# Side-chain changes in a nanobody against a GCN5-related N-acetyltransferase

The target is a GCN5-related N-acetyltransferase from Burkholderiaceae.

Target sequence: MPEPQTITLRSATSHDAELVARLHTLSWQNAYSHILPAAYLSDEAPTEHASRWRRYFDRNEAEWGLVLIAESDGAPIGFVSAERPVDSALGVLLDCLHVLPAYHGSGIGKRMIEAVRAWTRNIGVDKVHLLVLEGNVRAIGFYEHNGWRLAGVETSVIGGAEVAVRTYVIEA

Starting nanobody, numbered sequentially along the chain: EVQLVESGGGLVQAGESLRLSCAASGSIFFIRAWGWYRQPPGKQREGVAAIYRSGETEYAESVKGRFAISKANAKNTVYLQMNSLRPEDTAVYYCKVLQRGDEYWGQGTQVTVSS

A model of the two together, with the target as the first chain:
């Protein structure tokens, strides 16, 4: 019988910028196809994600947050990213939590959240927050099942489309 | 890839008011904070006001009670209402956006307060 594949988490390095950008784009195209304009997701998001992650890794490393890559048998299957707090009310931003669809339900999303919470405690911060688009029903259900609490809803403009964005919070 | 355009600067008399606007366009997703900074003649750039996604605001002590920052998320725009202006408020005012961990800056708008 084949053994279960082992999923590992590793810290990203500057060599991972292109990989992280690709995972980010694939996840958005899958998750937001019914929320954001198709032209934005196909024509603009890939370039935006490539530029975003290049800029991230160009920062001084002391200014990096946390970026972990999930791998199954050495193949990347997702990533999580978090940014240091900017205010006292919301704490660390869990910015990205993306898992390829084939690995949804594997428990890796919860493992990545726990890694962010542990990192948050280690830097002396007691709260984590995240933003999720209204209509991302799977992600909303996942967060609420895992103890995240709704803290607010705001309208934003993303890719030229007006969308509602939920803020969720959790203790670190 | 986020472009910021400030407007509303100009020449005013001491005691008067101005309202600055800063509109963000381009690759916008999650703005965590908006800030106003200023660079007085011959001095370093200094923070003036900030508004966070949480709704919290911060102000430099020199402008508390006179300036008010606000945002319109549906327009990706931040405002700075500047009341009771003084000659020492003369500066180039810059908008800053923090999107995730990236800082983006506008090119600035001149505010000149004559006595």
């Amino acid at each position: 019988m084949p053994e279960p594949q082992t999923i590992t988490l590793r810290s990203a390095t500057s060599h991972d910028a292109e990989l992280v950008a690709r995972l980010h784009t694939l996840s958005w195209q899958n998750a937001y196809s019914h929320i954001l304009p198709a032209a934005y997701l196909s024509d603009e998001a890939p370039t935006e994600h490539a530029s975003r992650w290049r800029r991230y890794f160009d920062r001084n490393e002391a200014e990096w947050g946390l970026v972990l890559i999930a791998e199954s048998d050495g193949a990347p299957i997702g990533f999580v990213s978090a940014e240091r707090p900017v205010d006292s009310a919301l704490g660390v931003l869990l910015d990205c939590l993306h898992v390829l669809p084939a690995y949804h339900g594997s428990g890796i999303g919860k493992r990545m959240i726990e890694a962010v919470r542990a990192w948050t405690r280690n830097i002396g911060v007691d709260k984590v927050h995240l933003l999720v688009l209204e209509g991302n029903v799977r992600a909303i259900g996942f967060y609420e099942h895992n103890g995240w609490r709704l803290a607010g809803v705001e309208t934003s403009v993303i890719g030229g489309a007006e969308v509602a964005v939920r803020t969720y919070v959790i203790e670190a | 890839e986020v472009q910021l355009v400030e407007s509303g600067g100009g020449l005013v008399q001491a005691g008067e008011s101005l309202r600055l606007s800063c509109a963000a366009s381009g690759s916008i997703f999650f703005i965590r904070a908006w800030g106003w900074y200023r660079q007085p003649p011959g001095k370093q750039r200094e923070g003036v006001a900030a508004i966070y996604r949480s709704g919290e605001t911060e102000y430099a002590e020199s402008v508390k009670g006179r300036f008010a920052i606000s945002k319109a998320n549906a327009k990706n725009t931040v405002y700075l209402q500047m009341n009771s202006l003084r000659p020492e408020d003369t500066a180039v005012y810059y908008c800053k956006v923090l999107q995730r961990g990236d800082e983006y800056w506008g090119q600035g708008t001149q505010v000149t307060v004559s006595s």

All structures and binding outcomes described here come from computation, not from experiment.

## CDR1 and CDR2

In round 1, the binder carrying F29Y, R53F and E56R is predicted to bind better than the starting design. In CDR2, E56 lies near the like charge of target D87, whereas R56 forms a salt bridge with it and rests against target A89. F53 gives up the arginine's salt bridge to target E154 but packs against target L131, E154 and V165. In CDR1, F29 lies against target W28 and I158, while Y29 makes only glancing contacts. Turning repulsion into attraction plausibly helps, although this round does not separate the changes. All three are kept in the parent, the best design so far, on which the next round builds.

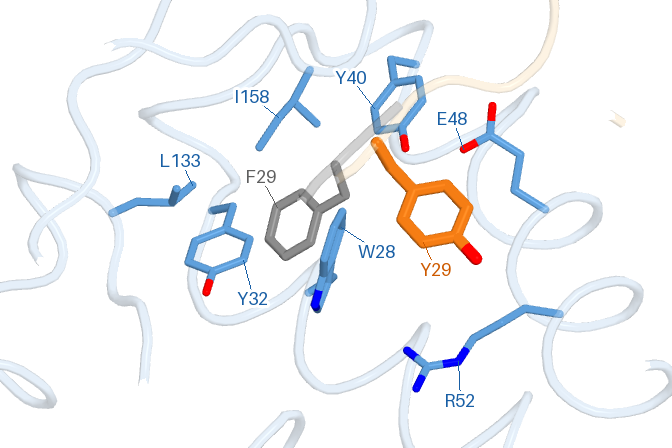
F29Y near target W28, Y40 and I158, with the old side chain gray, the new one orange and target residues blue. These views use one predicted model apiece and draw its polar contacts as dashes; the text follows the consensus of the predictions, so the two can differ.

In round 2, the complex with the binder bearing S54N is predicted to be looser than with the parent. Binder S54 hydrogen-bonds to target D87, whereas the longer asparagine only grazes target L90 and E154, and binder E58 now sits near the like charge of target D87. A small side chain seems to fit better here, and serine stays.

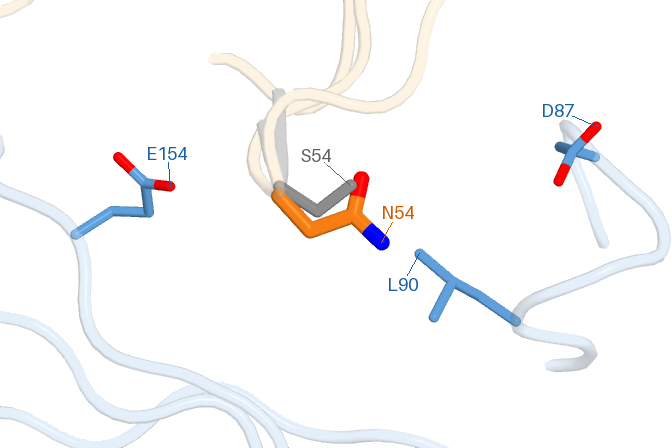
S54N with target D87, L90 and E154.

## The helix bearing target E48 and R55

In round 3, the predicted effect of Y104W on binding is favorable. The parent's CDR3 tyrosine hardly reaches target R55, but tryptophan packs against it. The broader ring probably offers a better surface for the arginine's flat, positively charged group. W104 is carried forward.

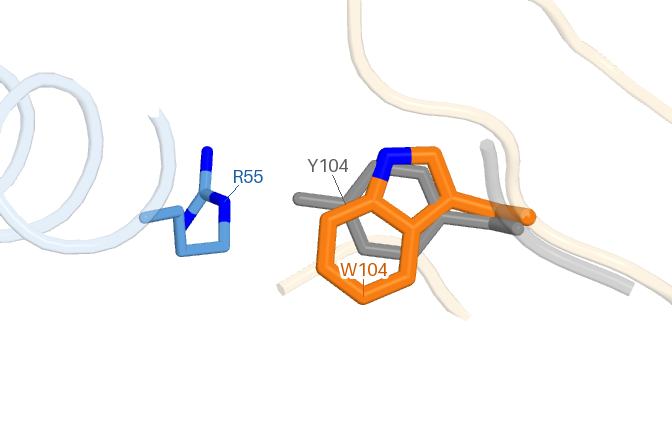
Y104W beside target R55.

Carrying S27R in round 4, the binder is expected to bind worse than the parent. S27 in CDR1 hydrogen-bonds to target E48. Arginine still touches that glutamate, but loses the hydrogen bond and forms no salt bridge despite the opposite charge. The backbone hydrogen bond from binder G101 to target R59 also disappears. The short hydroxyl group appears better placed, and S27 remains.

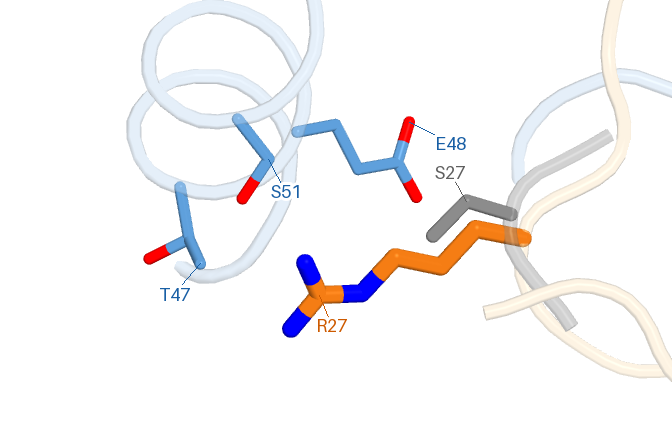
S27R with target T47, E48 and S51.

## The strands around target L131 and E154

Round 5 combines F30M, F53Y and W104I, and the modelled complex is likely looser than the parent's. Binder F30 covers a hydrophobic patch of target L131, L133, I158 and V165, of which methionine retains only L131. Binder Y53 likewise keeps target L131 but loses E154 and V165, and I104 has no stable contact to replace the tryptophan's with target R55. Every change sheds packing, so any could contribute, and none is kept.

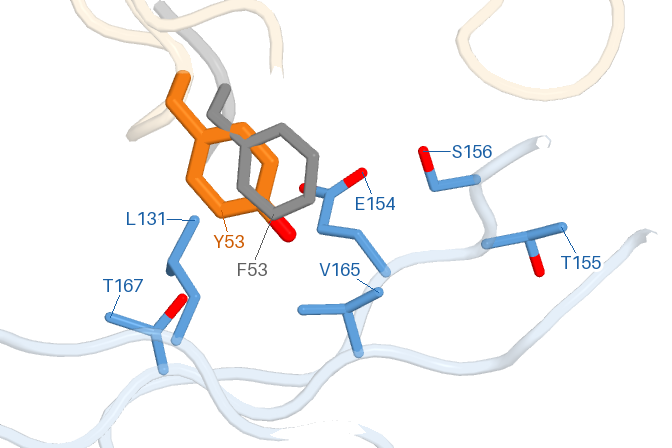
F53Y with target L131, E154 and V165.

In round 6, the computed effect of I28V, S54F and G101L is unfavorable. Binder position 28 only brushes the target with either side chain. F54 packs against target G152 and E154, where this parent's serine makes slight contact at most. L101 keeps the backbone hydrogen bond to target R59 and adds packing against target Y56 and R59. Binder R56 loses contact with target A89, but the contacts do not otherwise explain the result. The parent stands.

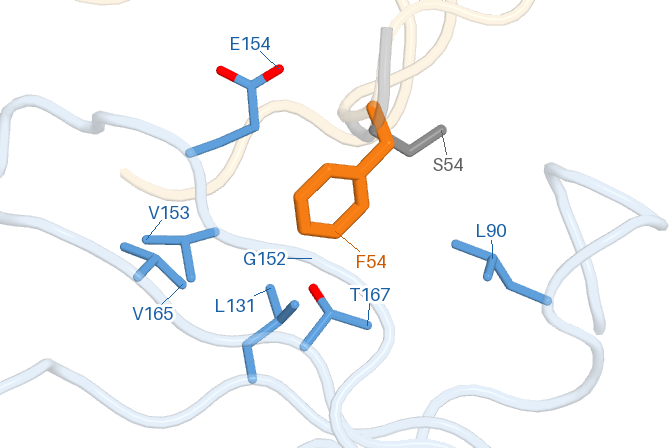
S54F with target L90, G152 and E154.

## CDR3 and the target's arginines

With R56E, R100W and W104Y in round 7, the binder is predicted to bind worse than the parent. E56 replaces the salt bridge to target D87 with a pairing of like charges. W100 still lies against target R52 and D95 and removes the charge conflict with the former, but cannot form the salt bridge that R100 makes with the latter. Y104 hydrogen-bonds to target R55 instead of packing against it, and binder G101 and D102 lose their polar links to target R59. The lost charge pairs are a plausible cause, and the set is dropped.

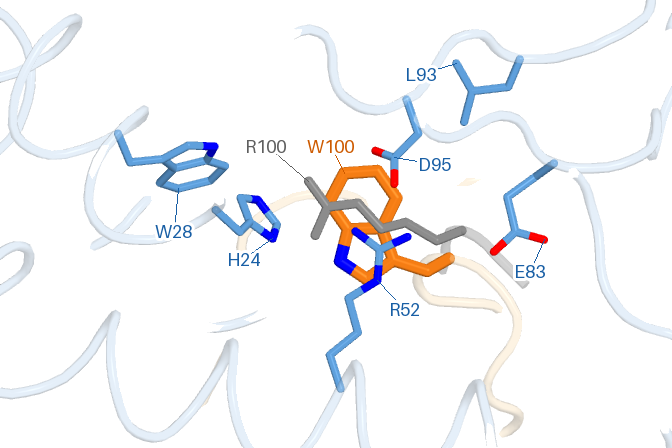
R100W with target R52, E83 and D95.

In round 8, the complex formed with the D102E binder is predicted to be about as tight as the parent's. Aspartate forms salt bridges with target R55 and R59, while glutamate keeps the bridge and packing with R55 alone. The bridge to target R59 therefore seems dispensable. The parent retains D102.

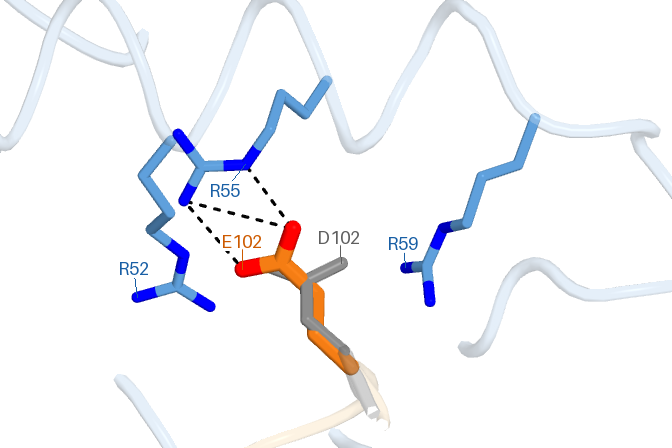
D102E with target R52, R55 and R59.

Round 9 introduces Y52I, R100Y and W104Y, with an unfavorable predicted effect on binding. Binder I52 keeps contact with target D87 but exchanges target V86 for L90. Y100 preserves packing against target R52 and D95 without the salt bridge, and Y104 merely skims target R55. Further away, binder Y29 loses the packing against target W28 that it has in this parent, and G101 loses its hydrogen bond to target R59. The losses cannot be assigned to one change, and all three changes are discarded.

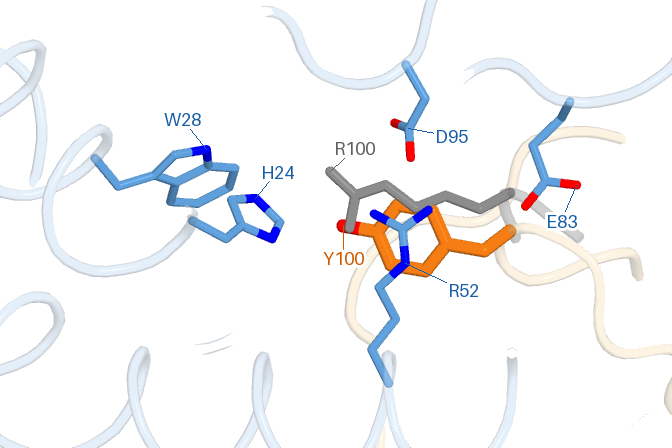
R100Y with target W28, R52 and D95.

Carrying G101P in round 10, the binder is expected to bind much like the parent. Proline has no backbone NH, and the glycine's hydrogen bond to target R59 gives way to packing against target R55, Y56 and R59. Binder D102 loses its bridge to target R59, W104 comes away from target R55, and Y29 shifts from target W28 to R52. Gains and losses appear to cancel, and G101 stays.

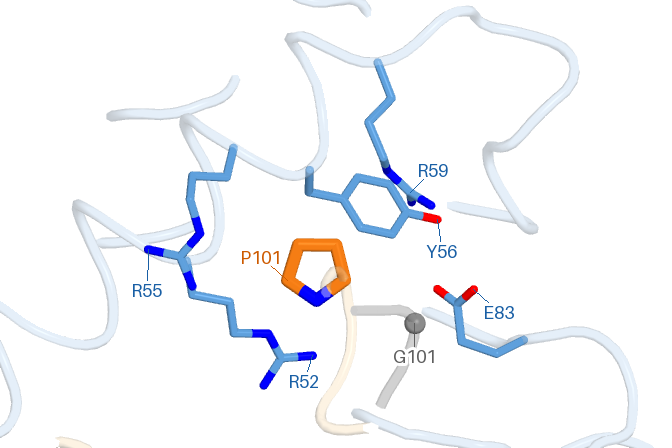
G101P with target R55, Y56 and R59.

In round 11, the modelled complex with the binder bearing L98I, Q99L and D102E is likely tighter than with the parent. Binder position 98 rests on target V86 before and after, position 99 has no lasting target contact in either form, and E102 bridges to target R55 only. In CDR1, Y29 gains packing against target I158 and F30 against target S156, while binder R100 leaves target D95 and approaches the like charge of target R55. Since D102E alone is neutral, the gain presumably involves position 98 or 99, perhaps through loop shape, but their direct contacts do not explain it. All three changes enter the parent.

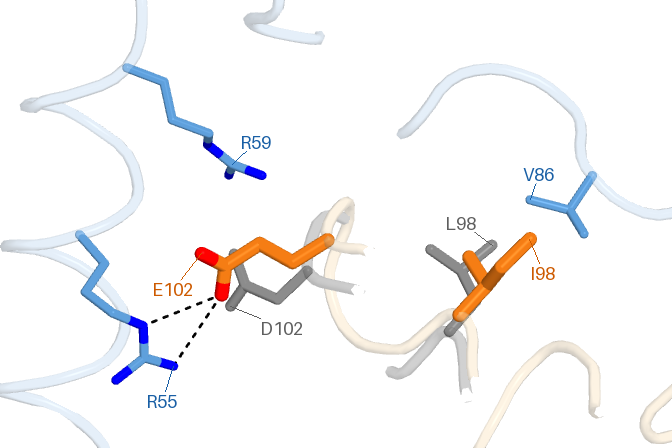
D102E and L98I with target R55, R59 and V86.

## The hydrophobic patch and the loop around target D87

In round 12, the predicted effect of Y29P, F30Y and G101K is strongly unfavorable. P29 keeps target I158 and gains a backbone hydrogen bond to target S156, but loses target W28. Y30 hydrogen-bonds to target H129 and lies against target L93 and L131, abandoning the rest of the patch that F30 covers. K101 touches target R84 in place of the glycine's backbone hydrogen bonds to target R59 and E83. The new polar contacts seem a poor trade for the lost packing and backbone bonds, and the parent is unchanged.

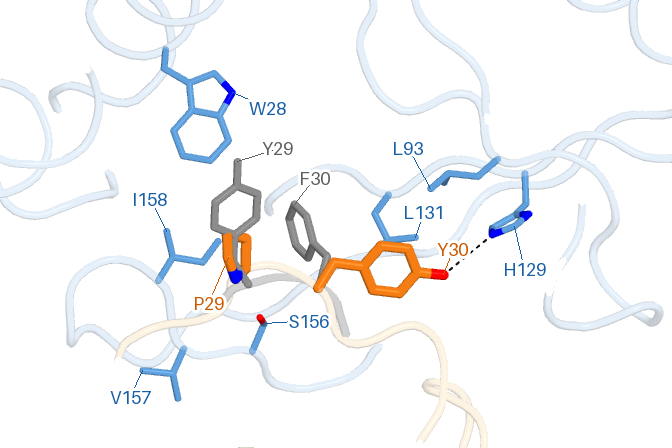
Y29P and F30Y with target W28, H129, L131 and I158.

With Y52K, I98L and R100W in round 13, the binder is predicted to bind less well than the parent. Binder K52 retains the tyrosine's contacts with target V86 and D87 and adds a hydrogen bond to the V86 backbone. L98 still meets target V86, and W100 packs against target R52 and D95 without the arginine's charge conflict. Apart from a lost hydrogen bond between binder S27 and target E48, the contacts offer little explanation. The changes are not kept.

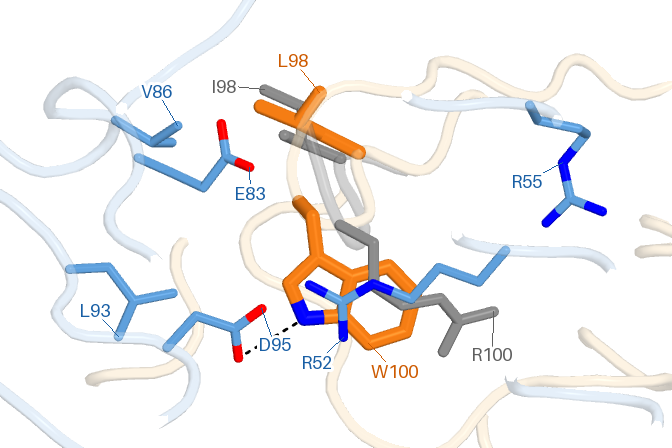
R100W and I98L with target R52, V86 and D95.

Round 14 makes R56E alone, and the complex is expected to be looser than the parent's. The salt bridge to target D87 and the packing against target A89 vanish, leaving one carboxylate near another. With no other contact altered, this is good evidence that the acidic loop prefers a positive partner to a negative one. Binder R56 is retained.

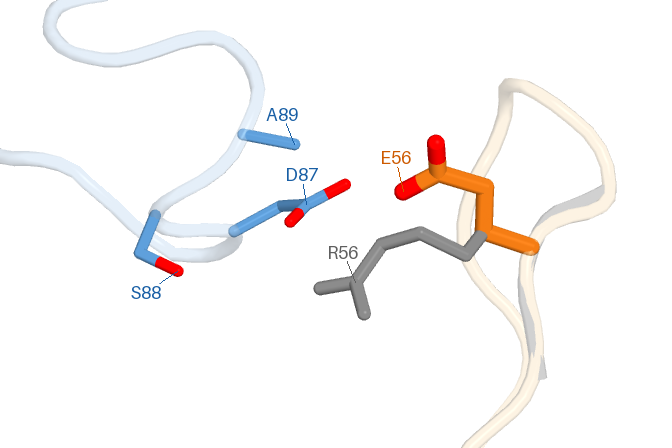
R56E with target D87, S88 and A89.

In round 15, the computed effect of F30G on binding is unfavorable. The phenylalanine spans target L131, L133, S156, I158 and V165, whereas glycine scarcely reaches L131. Binder R100 regains contact with target D95, evidently too little to compensate. This single change suggests that covering the mostly nonpolar patch matters, and F30 stays.

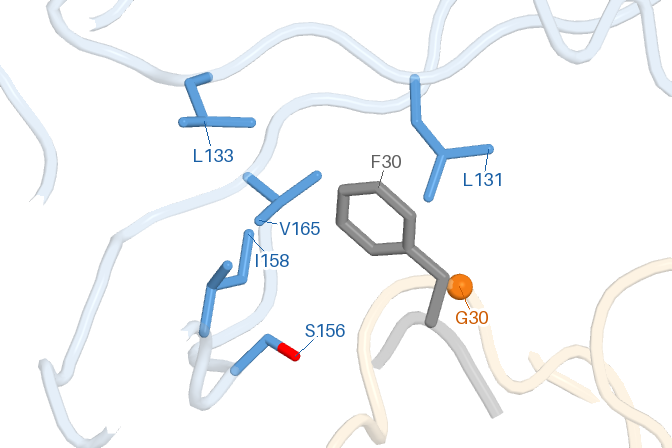
F30G with target L131, L133, S156, I158 and V165.

Carrying Y52R, R56E and R100N in round 16, the binder is predicted to bind more weakly than the parent. The new arginine at binder position 52 hydrogen-bonds to the backbone of target V86 but loses the tyrosine's packing there. N100 replaces charge repulsion with a hydrogen bond to target R52, while E56 again faces target D87. Binder S27 and R32 lose their hydrogen bonds to target E48 and R84, respectively, though new ones form elsewhere. R56E is unfavorable by itself, so the other changes cannot be judged separately. The parent is kept.

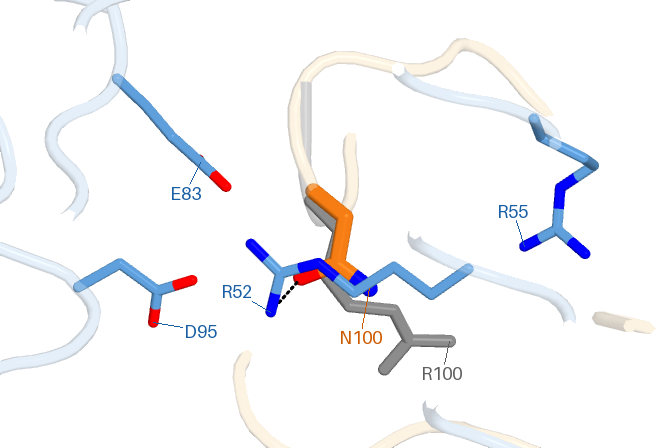
R100N with target R52, R55 and D95.

## Contacts around target W28 and E154

In round 17, the modelled complex with the binder bearing Y29L, G55K and E102Y is likely looser than with the parent. L29 meets target W28 and I158 as the tyrosine does. K55 forms a salt bridge with target E154, which glycine only grazes, but binder framework residue K71 loses its own bridge to that glutamate. Y102 packs against target R55 and R59 at the cost of the salt bridge to R55, and binder S27 leaves target E48. The new charge pair may simply displace an existing one, leaving other losses uncovered. None of the changes is adopted.

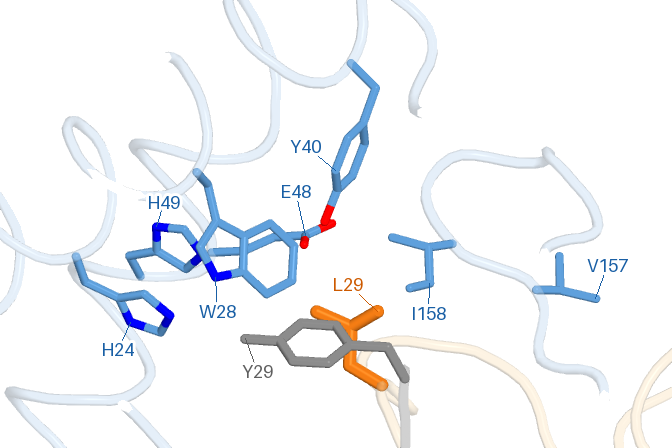
Y29L with target W28, E48 and I158.

In round 18, Y29L, Y52K and F53L together have an unfavorable predicted effect. L29 again keeps target W28 and I158, and binder K52 trades packing against target V86 for a hydrogen bond to its backbone. L53 touches target L90 and L131 but gives up target E154 and V165. Binder F30 also withdraws from target S156 and I158, and N73 loses its hydrogen bond to the backbone of target T155. Thinner coverage of the target's strands is a plausible cause, and the parent stays.

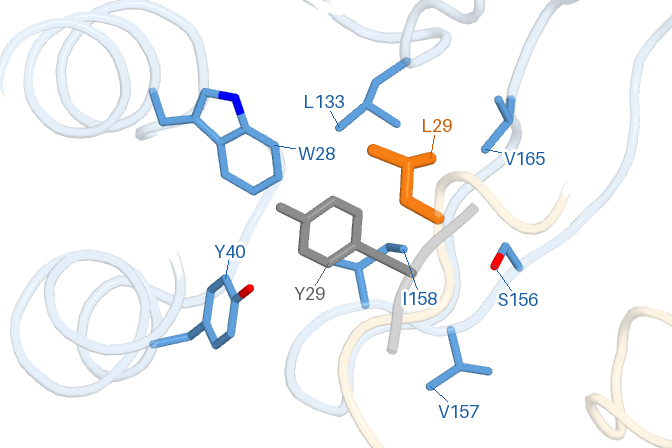
Y29L with target W28, S156, I158 and V165.

## The whole interface

The best design is the parent from round 11, which carries F29Y, R53F, E56R, L98I, Q99L, D102E and Y104W. It is predicted to bind far better than the starting nanobody, and its interface is modelled with confidence.

Final sequence: EVQLVESGGGLVQAGESLRLSCAASGSIYFIRAWGWYRQPPGKQREGVAAIYFSGRTEYAESVKGRFAISKANAKNTVYLQMNSLRPEDTAVYYCKVILRGEEWWGQGTQVTVSS

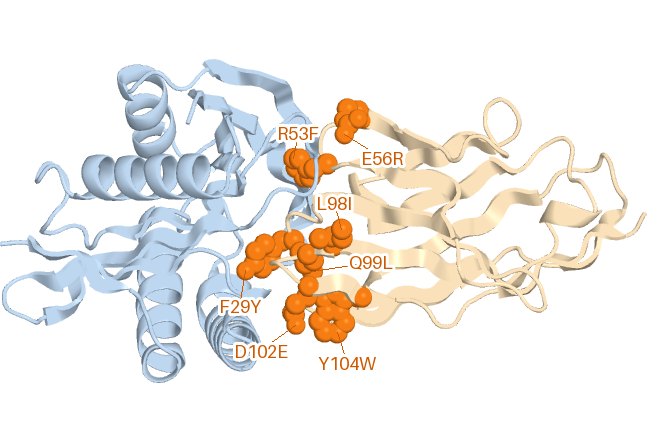
The final complex, with the target pale blue, the binder pale orange and side chains that differ from the start as orange spheres.

The predictions favor a binder that covers the target's hydrophobic strands with aromatic rings and complements the charges nearby. Single changes support phenylalanine at binder position 30 over target L131, L133, I158 and V165, arginine at 56 opposite target D87, and tryptophan at 104 against target R55. They also support serine at binder position 27, which hydrogen-bonds to target E48, and at 54. Either acidic residue serves at 102 opposite target R55, and proline is tolerated in place of glycine at 101.

Support for binder Y29 against target W28 and I158, F53 against target L131 and V165, and Y52 and I98 against target V86 comes only from combined changes, as does that for binder L99 and R100. Binder E1, R32, K71 and N73 add polar contacts but are never varied.

The predictions disfavor an acid at binder position 56, loss of the phenyl ring at 30, and the larger side chains tried at 27 and 54. They also caution against judging a change by its own new contact, since an added hydrogen bond or salt bridge often comes with losses elsewhere in the interface.